Designing a minibinder for a bacterial T9SS type A sorting domain-containing protein

Target sequence: MVWKRALSDFGITSVNQINDEIPSGFELKQNYPNPFNPSTSIQFSVQSSRYVSLKVYDVVGREIATLVNNELPAGSYKYDFDGSKLSSGIYFYRLISGSFSEIKKMALIK

Starting binder: DEYPYPYPPFLSFTYRGREYDVNLLGEYHFPIFPKDGYEAIASFDAPTRDRARVEAAAKAAIDRHDQ

The two are predicted to dock like this:
Amino acid sequence: MVWKRALSDFGITSVNQINDEIPSGFELKQNYPNPFNPSTSIQFSVQSSRYVSLKVYDVVGREIATLVNNELPAGSYKYDFDGSKLSSGIYFYRLISGSFSEIKKMALIK
Amino acid sequence: DEYPYPYPPFLSFTYRGREYDVNLLGEYHFPIFPKDGYEAIASFDAPTRDRARVEAAAKAAIDRHDQ
């Protein structure tokens, strides 16, 4: 964990800021590795200080995890997602921040 | 280990020569993926699970995305 002190001012302890650069916009990146077993990294960027929701869903659309649900300062972030307790299959992850909303698939292959 | 099997998308269709899958996330959110694609090209909210209505809304969203 890096920059824990700054993120803890927003009540955030599980997402890590990647660097000091301010992103040019909001972005949700494809997870890597993909397919994954059992762990993958989800990276995203926040252009301005803003409430951020990052959630994971199964193939029937049930929310199975909330990875981020906090205000974050502008920056680039990563979350290391652990799928060790999940079945192999397709999962969805969605980033919402203000009017920004993007959804991607990730494939867990155990 | 009693996880449910992977389910097919909520609906699939061919539109203007391309195949699409539409999924349902939560109660009312429908992302649209090109077949075998990993990124939704558009999404929409709808309070219905009527497949004809969802397909029509998905086609409209695809048209807005394309131009």

All structures here are computer models, and every effect on binding is predicted from them rather than measured.

1. What do the binder mutations p.Tyr38Asp and p.Ser43Tyr do together? The design is far less likely to bind, by the model. Loop residue Tyr38 lies against the target's Gln30, Lys105 and Met106, while Ser43, in strand 4, only grazes target Ile103. Trading a packed ring for a small charged group may be the cause, but the mutant cannot be placed reliably on the target.

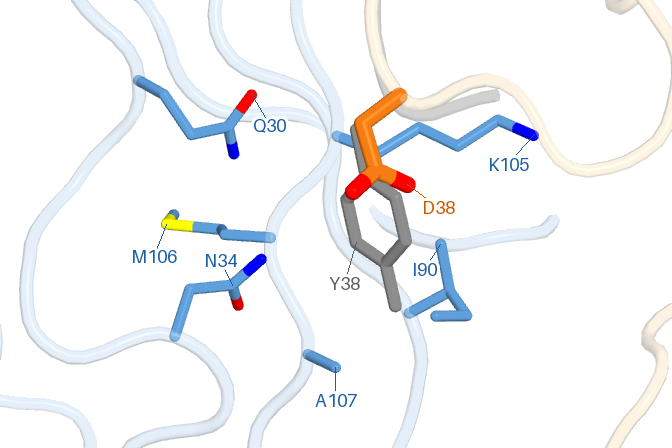
Position 38 before (gray) and after (orange) p.Tyr38Asp, with target residues including Gln30, Lys105 and Met106 in blue. Throughout, dashed lines are the polar contacts of just the one model drawn; some don't hold up in repeat predictions, and the text doesn't count them.

2. How does the starting design respond to p.Pro4Met, p.Tyr5Trp and p.Phe33Leu? It is predicted to bind more weakly. Loop position 4 still makes no lasting contact, and Trp5 gains one with target Ile90. In strand 3, Leu33 meets target Phe92 and Lys105 as phenylalanine did, perhaps less snugly, though the three effects cannot be separated.

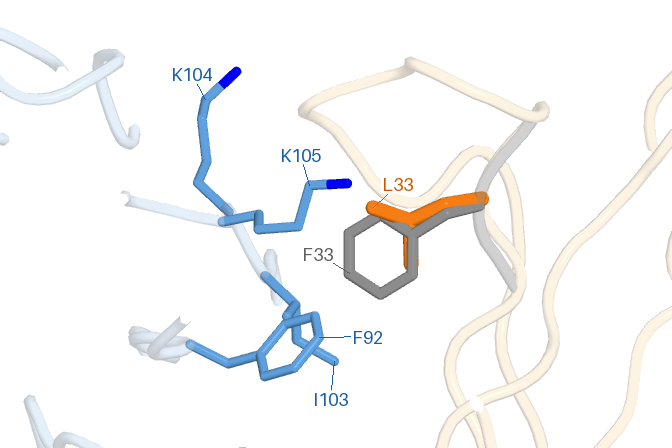
The mutation p.Phe33Leu beside target Phe92 and Lys105.

3. What about p.His29Trp alone, in strand 3? The modelled interaction gets weaker. His29 donates or accepts hydrogen bonds readily, and here forms one with target Arg94. Tryptophan rests on target Arg94 and Ile103 without that bond, and binder Ala40 stops packing against Ile103. The added surface apparently does not repay these losses.

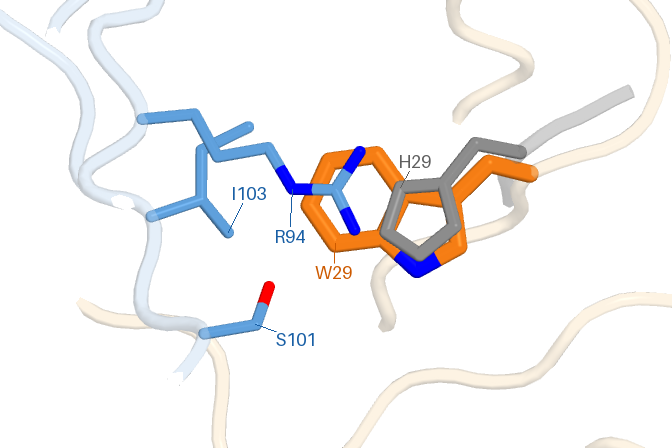
The mutation p.His29Trp near target Arg94 and Ile103.

4. What does p.Tyr38Trp do in its loop? This design is predicted to bind more tightly and becomes the best design so far. Trp38 keeps the backbone hydrogen bond to target Lys105 and the packing against Lys105 and Met106, while exchanging target Gln30 for Ile90 and Ala107. The larger ring probably suits this nonpolar patch.

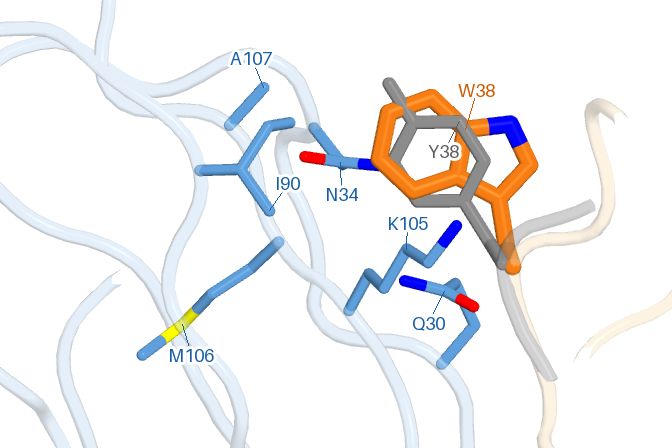
The mutation p.Tyr38Trp among target Ile90, Lys105, Met106 and Ala107.

5. With Trp38 carried forward, what follows from p.Pro6Gln, p.His29Asp and p.Pro31Tyr? The result is expected to be a much weaker binder. Loop position 6 stays off the target. In strand 3, Asp29 forms a salt bridge with target Arg94, and Tyr31 hydrogen-bonds to it while still touching target Ile103. Binder Trp38 gains target Gln30, and binder Ala40 loses its packing against Ile103. These mostly attractive contacts do not explain the drop.

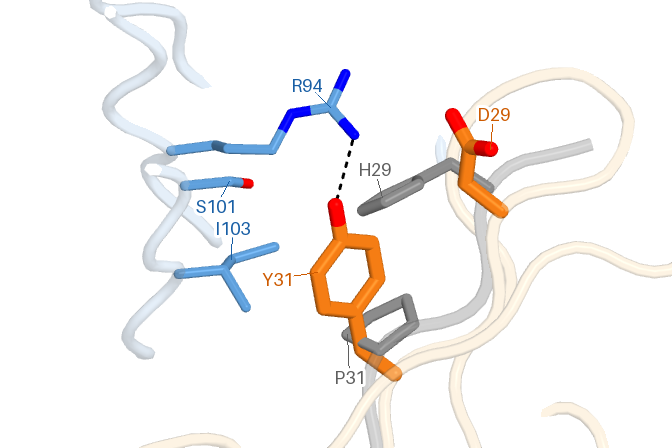
The mutations p.Pro31Tyr and p.His29Asp near target Arg94 and Ile103.

6. How does p.His29Trp fare alongside p.Glu39Thr? The pair is expected to hurt. Loop residue Glu39 has a salt bridge to target Lys104 but sits near the like-charged target Glu102; Thr39 touches both and hydrogen-bonds to Lys104. Trp29 again lacks the bond to target Arg94. Despite new contacts elsewhere, binder Leu25 and Ala40 both stop packing against target Ile103, which may contribute.

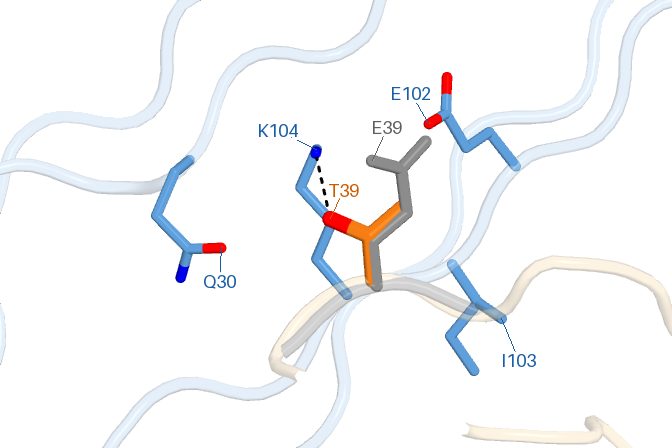
The mutation p.Glu39Thr beside target Glu102 and Lys104.

7. And if p.Glu39Thr comes with p.Tyr3Leu? The modelled interaction gets stronger, and both mutations join the best design so far. Loop position 3 has no stable contact either way. Thr39 replaces the salt bridge to target Lys104 with a hydrogen bond and removes a negative charge near target Glu102. Relief of that repulsion is a plausible reason, although neither mutation is tested alone.

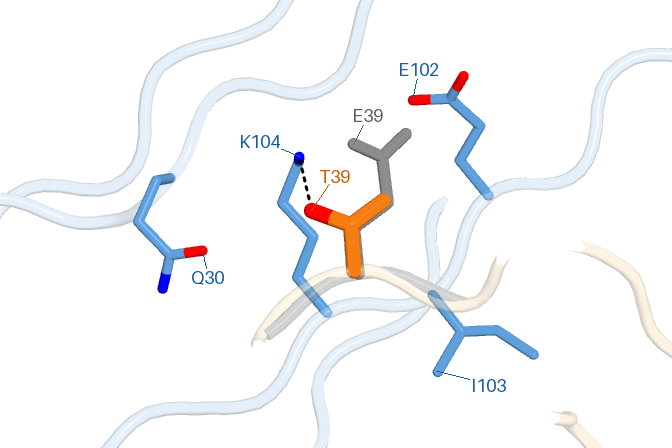
The mutation p.Glu39Thr with target Glu102, Ile103 and Lys104.

8. What happens on adding p.Asn23Asp and p.His29Trp? Binding is predicted to be much weaker. Position 23, in strand 2, still lies against target Phe92, now with a charge, and Trp29 gives up the hydrogen bond to target Arg94. Binder Tyr7 and Trp38 gain contacts, but Gly37 loses its backbone hydrogen bond to target Lys105, and Ala40 its packing against target Ile103. Those losses may contribute without being the whole explanation.

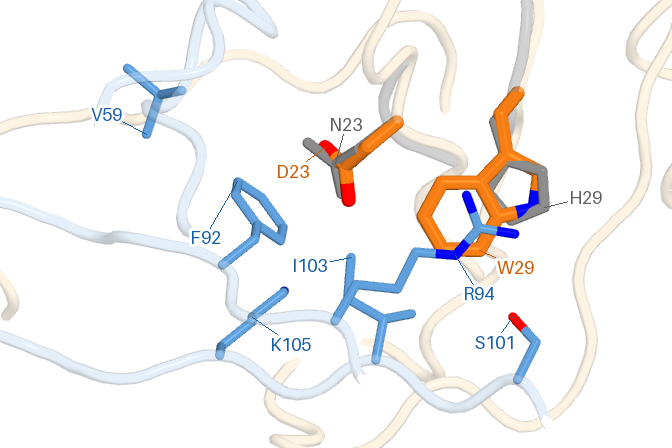
The mutations p.His29Trp and p.Asn23Asp near target Phe92, Arg94 and Ile103.

9. Do the loop mutations p.Tyr5Ile and p.Tyr7His change anything? Predicted binding stays about the same, and neither is kept. Position 5 has no settled contact before or after. His7 holds on to target Val59 and adds Ile90, while binder Thr39 picks up target Glu102. A smaller ring seems tolerable at position 7.

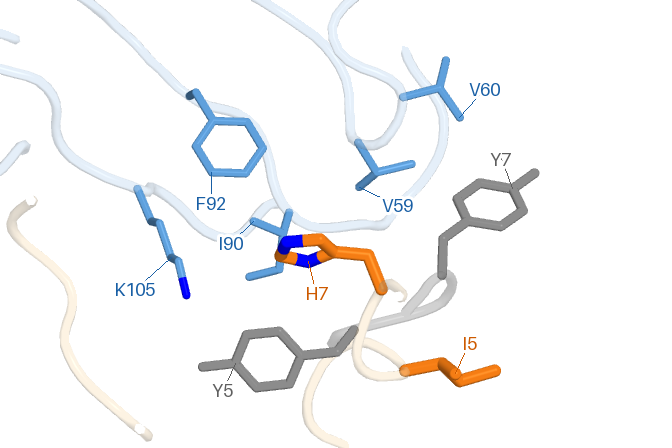
The mutations p.Tyr7His and p.Tyr5Ile with target Val59 and Ile90.

10. What comes of p.Glu2Pro, p.Arg16Lys and p.His29Trp? The design is less likely to bind, by the model. Loop positions 2 and 16 never engage the target steadily. Trp29 reaches target Ile103, binder Ala40 stops packing there, and the hydrogen bond to target Arg94 disappears, so the cause may be the same as in step 3.

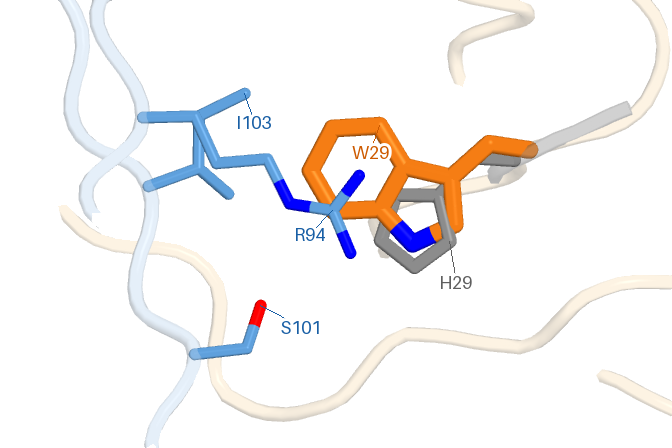
The mutation p.His29Trp with target Arg94, Ser101 and Ile103.

11. How about p.Glu2Asp, p.Thr39Phe and p.Ala40Leu, all in loops? The modelled interaction gets far weaker. Asp2 merely brushes target Ile109. Phe39 loses hold of target Lys104, Leu40 loses the backbone hydrogen bond to target Ile103, and binder Trp38 loses its own to target Lys105. The bulkier side chains probably pry this loop off the target strand.

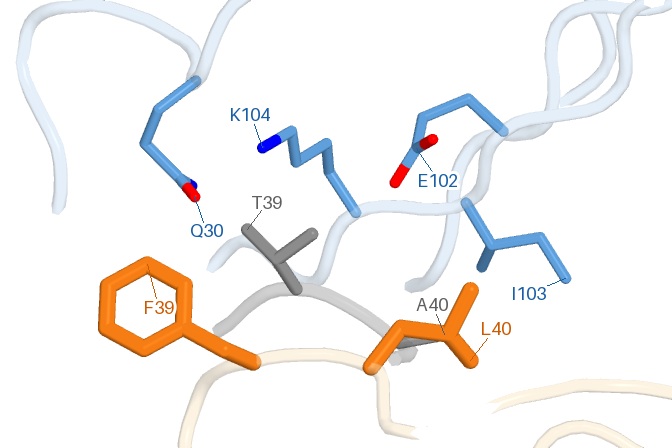
The mutations p.Thr39Phe and p.Ala40Leu beside target Glu102, Ile103 and Lys104.

12. What is the effect of p.Pro6Phe with p.Gly26Asn? The design is expected to bind about as well, so the best design so far stands. Phe6, like proline, finds no regular partner. Loop residue Asn26 preserves the backbone hydrogen bond to target Gly61 and adds contact with target Tyr57, so that bond does not appear to require glycine.

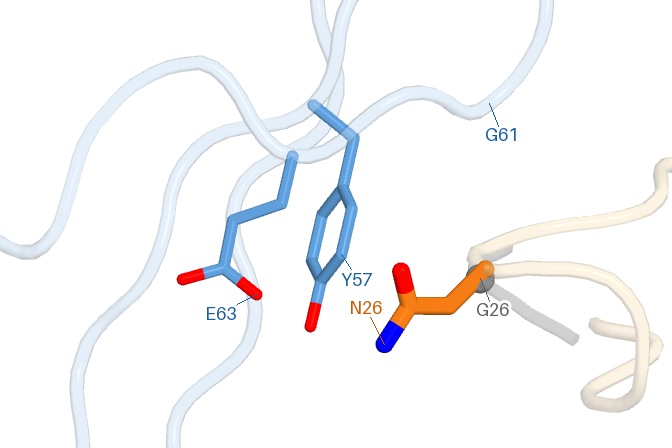
The mutation p.Gly26Asn near target Tyr57 and Gly61.

13. How does p.His29Trp behave alone, now that Leu3, Trp38 and Thr39 are in place? It is again expected to hurt. Trp29 covers target Arg94 and Ile103, and binder Trp38 gains target Gln30. The hydrogen bond to Arg94 and the packing of binder Ala40 are lost, which again seems a poor exchange.

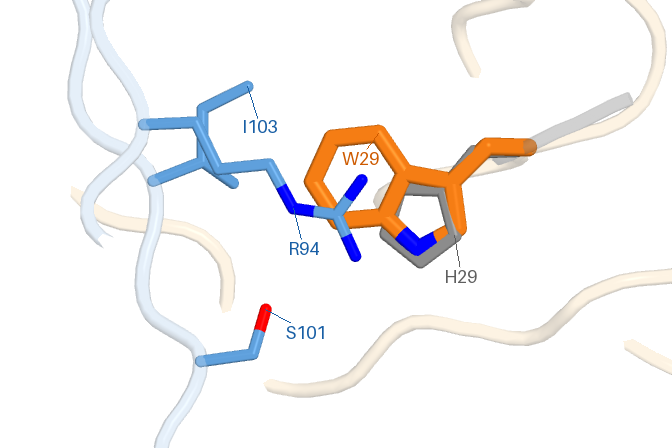
The mutation p.His29Trp beside target Arg94 and Ile103.

14. Where do p.Glu2Pro, p.His29Arg and p.Trp38Tyr lead? This combination is predicted to bind more weakly. Pro2 makes no firm contact, while binder Pro4 reaches target Ala107. Arg29 puts a positive charge beside target Arg94 in place of a hydrogen bond. Tyr38 trades target Ile90, Met106 and Ala107 for the polar Gln30 and Asn34. Repulsion and lost nonpolar packing could both matter.

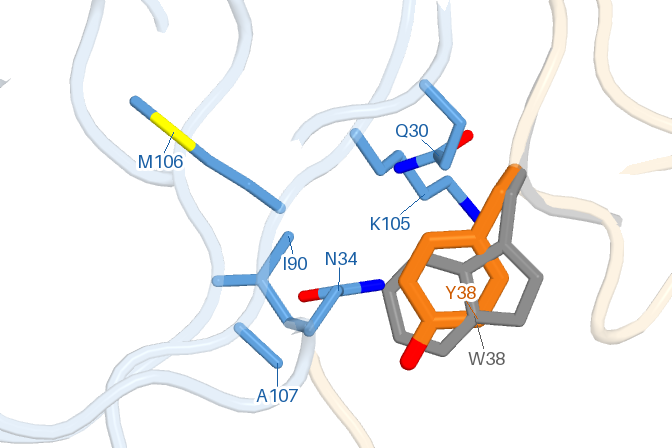
The mutation p.Trp38Tyr among target Gln30, Asn34, Ile90 and Lys105.

15. What do p.Asn23Gly and p.His29Val bring? The mutant is expected to be a weaker binder. Gly23 scarcely reaches target Phe92, and Val29 only skims target Arg94 and Ile103, with no hydrogen bond. New contacts arise, including a backbone hydrogen bond between binder Leu24 and target Gly61, but the shorter side chains probably leave this face underfilled.

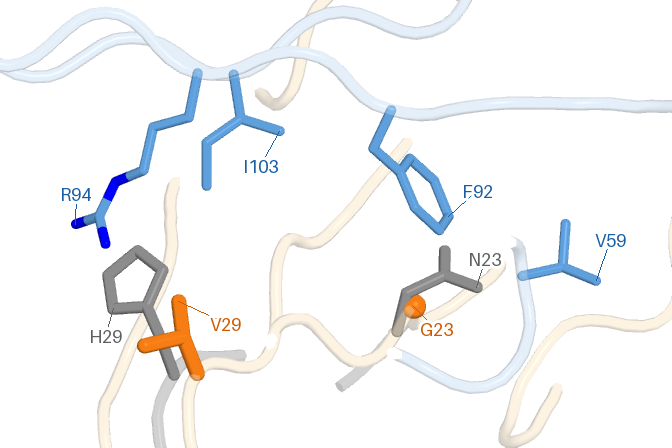
The mutations p.His29Val and p.Asn23Gly near target Phe92, Arg94 and Ile103.

16. What if p.Glu2Pro, p.Asn23Asp and p.His29Trp come together? The design is predicted to bind more tightly, and all three enter the best design so far. Asp23 rests on target Phe92, and Trp29 on target Arg94 and Ile103. Binder Tyr7, Phe33 and Trp38 gain target Phe92, Ile103 and Asn34, respectively, while the losses of step 8 recur. Only Pro2 separates this design from that one, yet it has no lasting target contact and also appears in steps 10 and 14. It may stiffen its loop in a way that suits this combination, but the contacts do not explain the reversal.

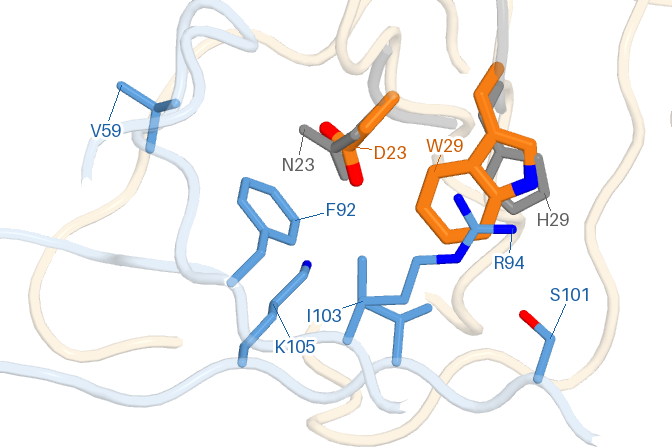
The mutations p.His29Trp and p.Asn23Asp with target Phe92, Arg94 and Ile103.

17. How does that design take p.Tyr7Lys, p.Phe33Leu and p.Ala40Arg? It becomes far less likely to bind, by the model. Beforehand, Tyr7 touches target Val59, Ile90 and Phe92 and hydrogen-bonds to Lys105, Phe33 spans target Phe92 and Ile103 to Lys105, and Ala40 pairs with the backbone of target Ile103. The mutant has no dependable bound arrangement. Losing two rings and adding positive charges near target lysines could be responsible.

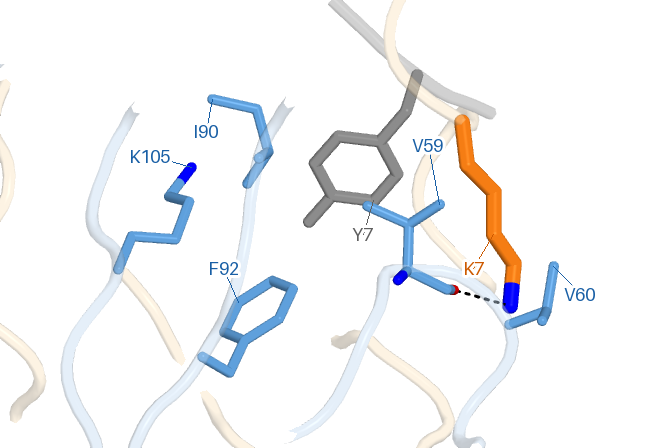
The mutation p.Tyr7Lys near target Val59, Ile90, Phe92 and Lys105.

The best design overall comes from step 16 and carries p.Glu2Pro, p.Tyr3Leu, p.Asn23Asp, p.His29Trp, p.Tyr38Trp and p.Glu39Thr. Its interface is modelled with confidence, and it is predicted to bind far more tightly than the starting design.

Final binder: DPLPYPYPPFLSFTYRGREYDVDLLGEYWFPIFPKDGWTAIASFDAPTRDRARVEAAAKAAIDRHDQ

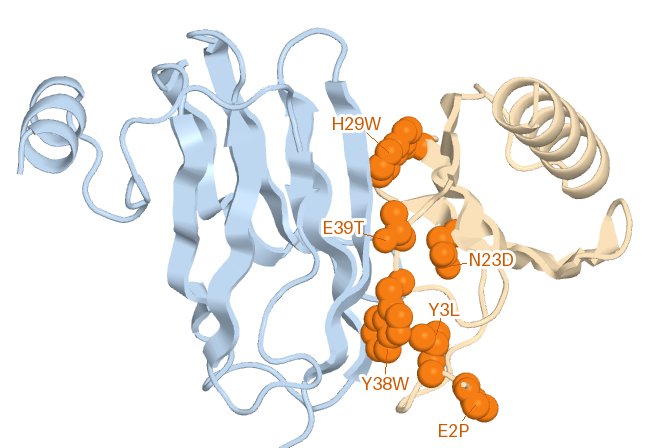
The whole final complex, with the target pale blue, the binder pale orange and side chains that differ from the start as orange spheres.

So what does this target want? The predictions favor a binder loop at positions 38 to 40 that pairs with the backbone of target Ile103 and Lys105. That means tryptophan at 38 to reach nonpolar surface, probably a small neutral hydrogen-bonding residue at 39, and a small one at 40. They also favor covering the patch around target Phe92 and Ile103, here with aromatic rings at binder positions 7 and 33, supported by Leu25 and Pro31, while the backbone at 26 bonds to target Gly61.

Binder positions 23 and 29 depend on context: histidine's hydrogen bond to target Arg94 is generally preferred, and Trp29 comes out ahead only with both Pro2 and Asp23. Though drawn from combined mutations, the predictions argue against aspartate at 38, bulk at 39 and 40, shrinking 23 and 29, and positive charges near target Arg94 or Lys105.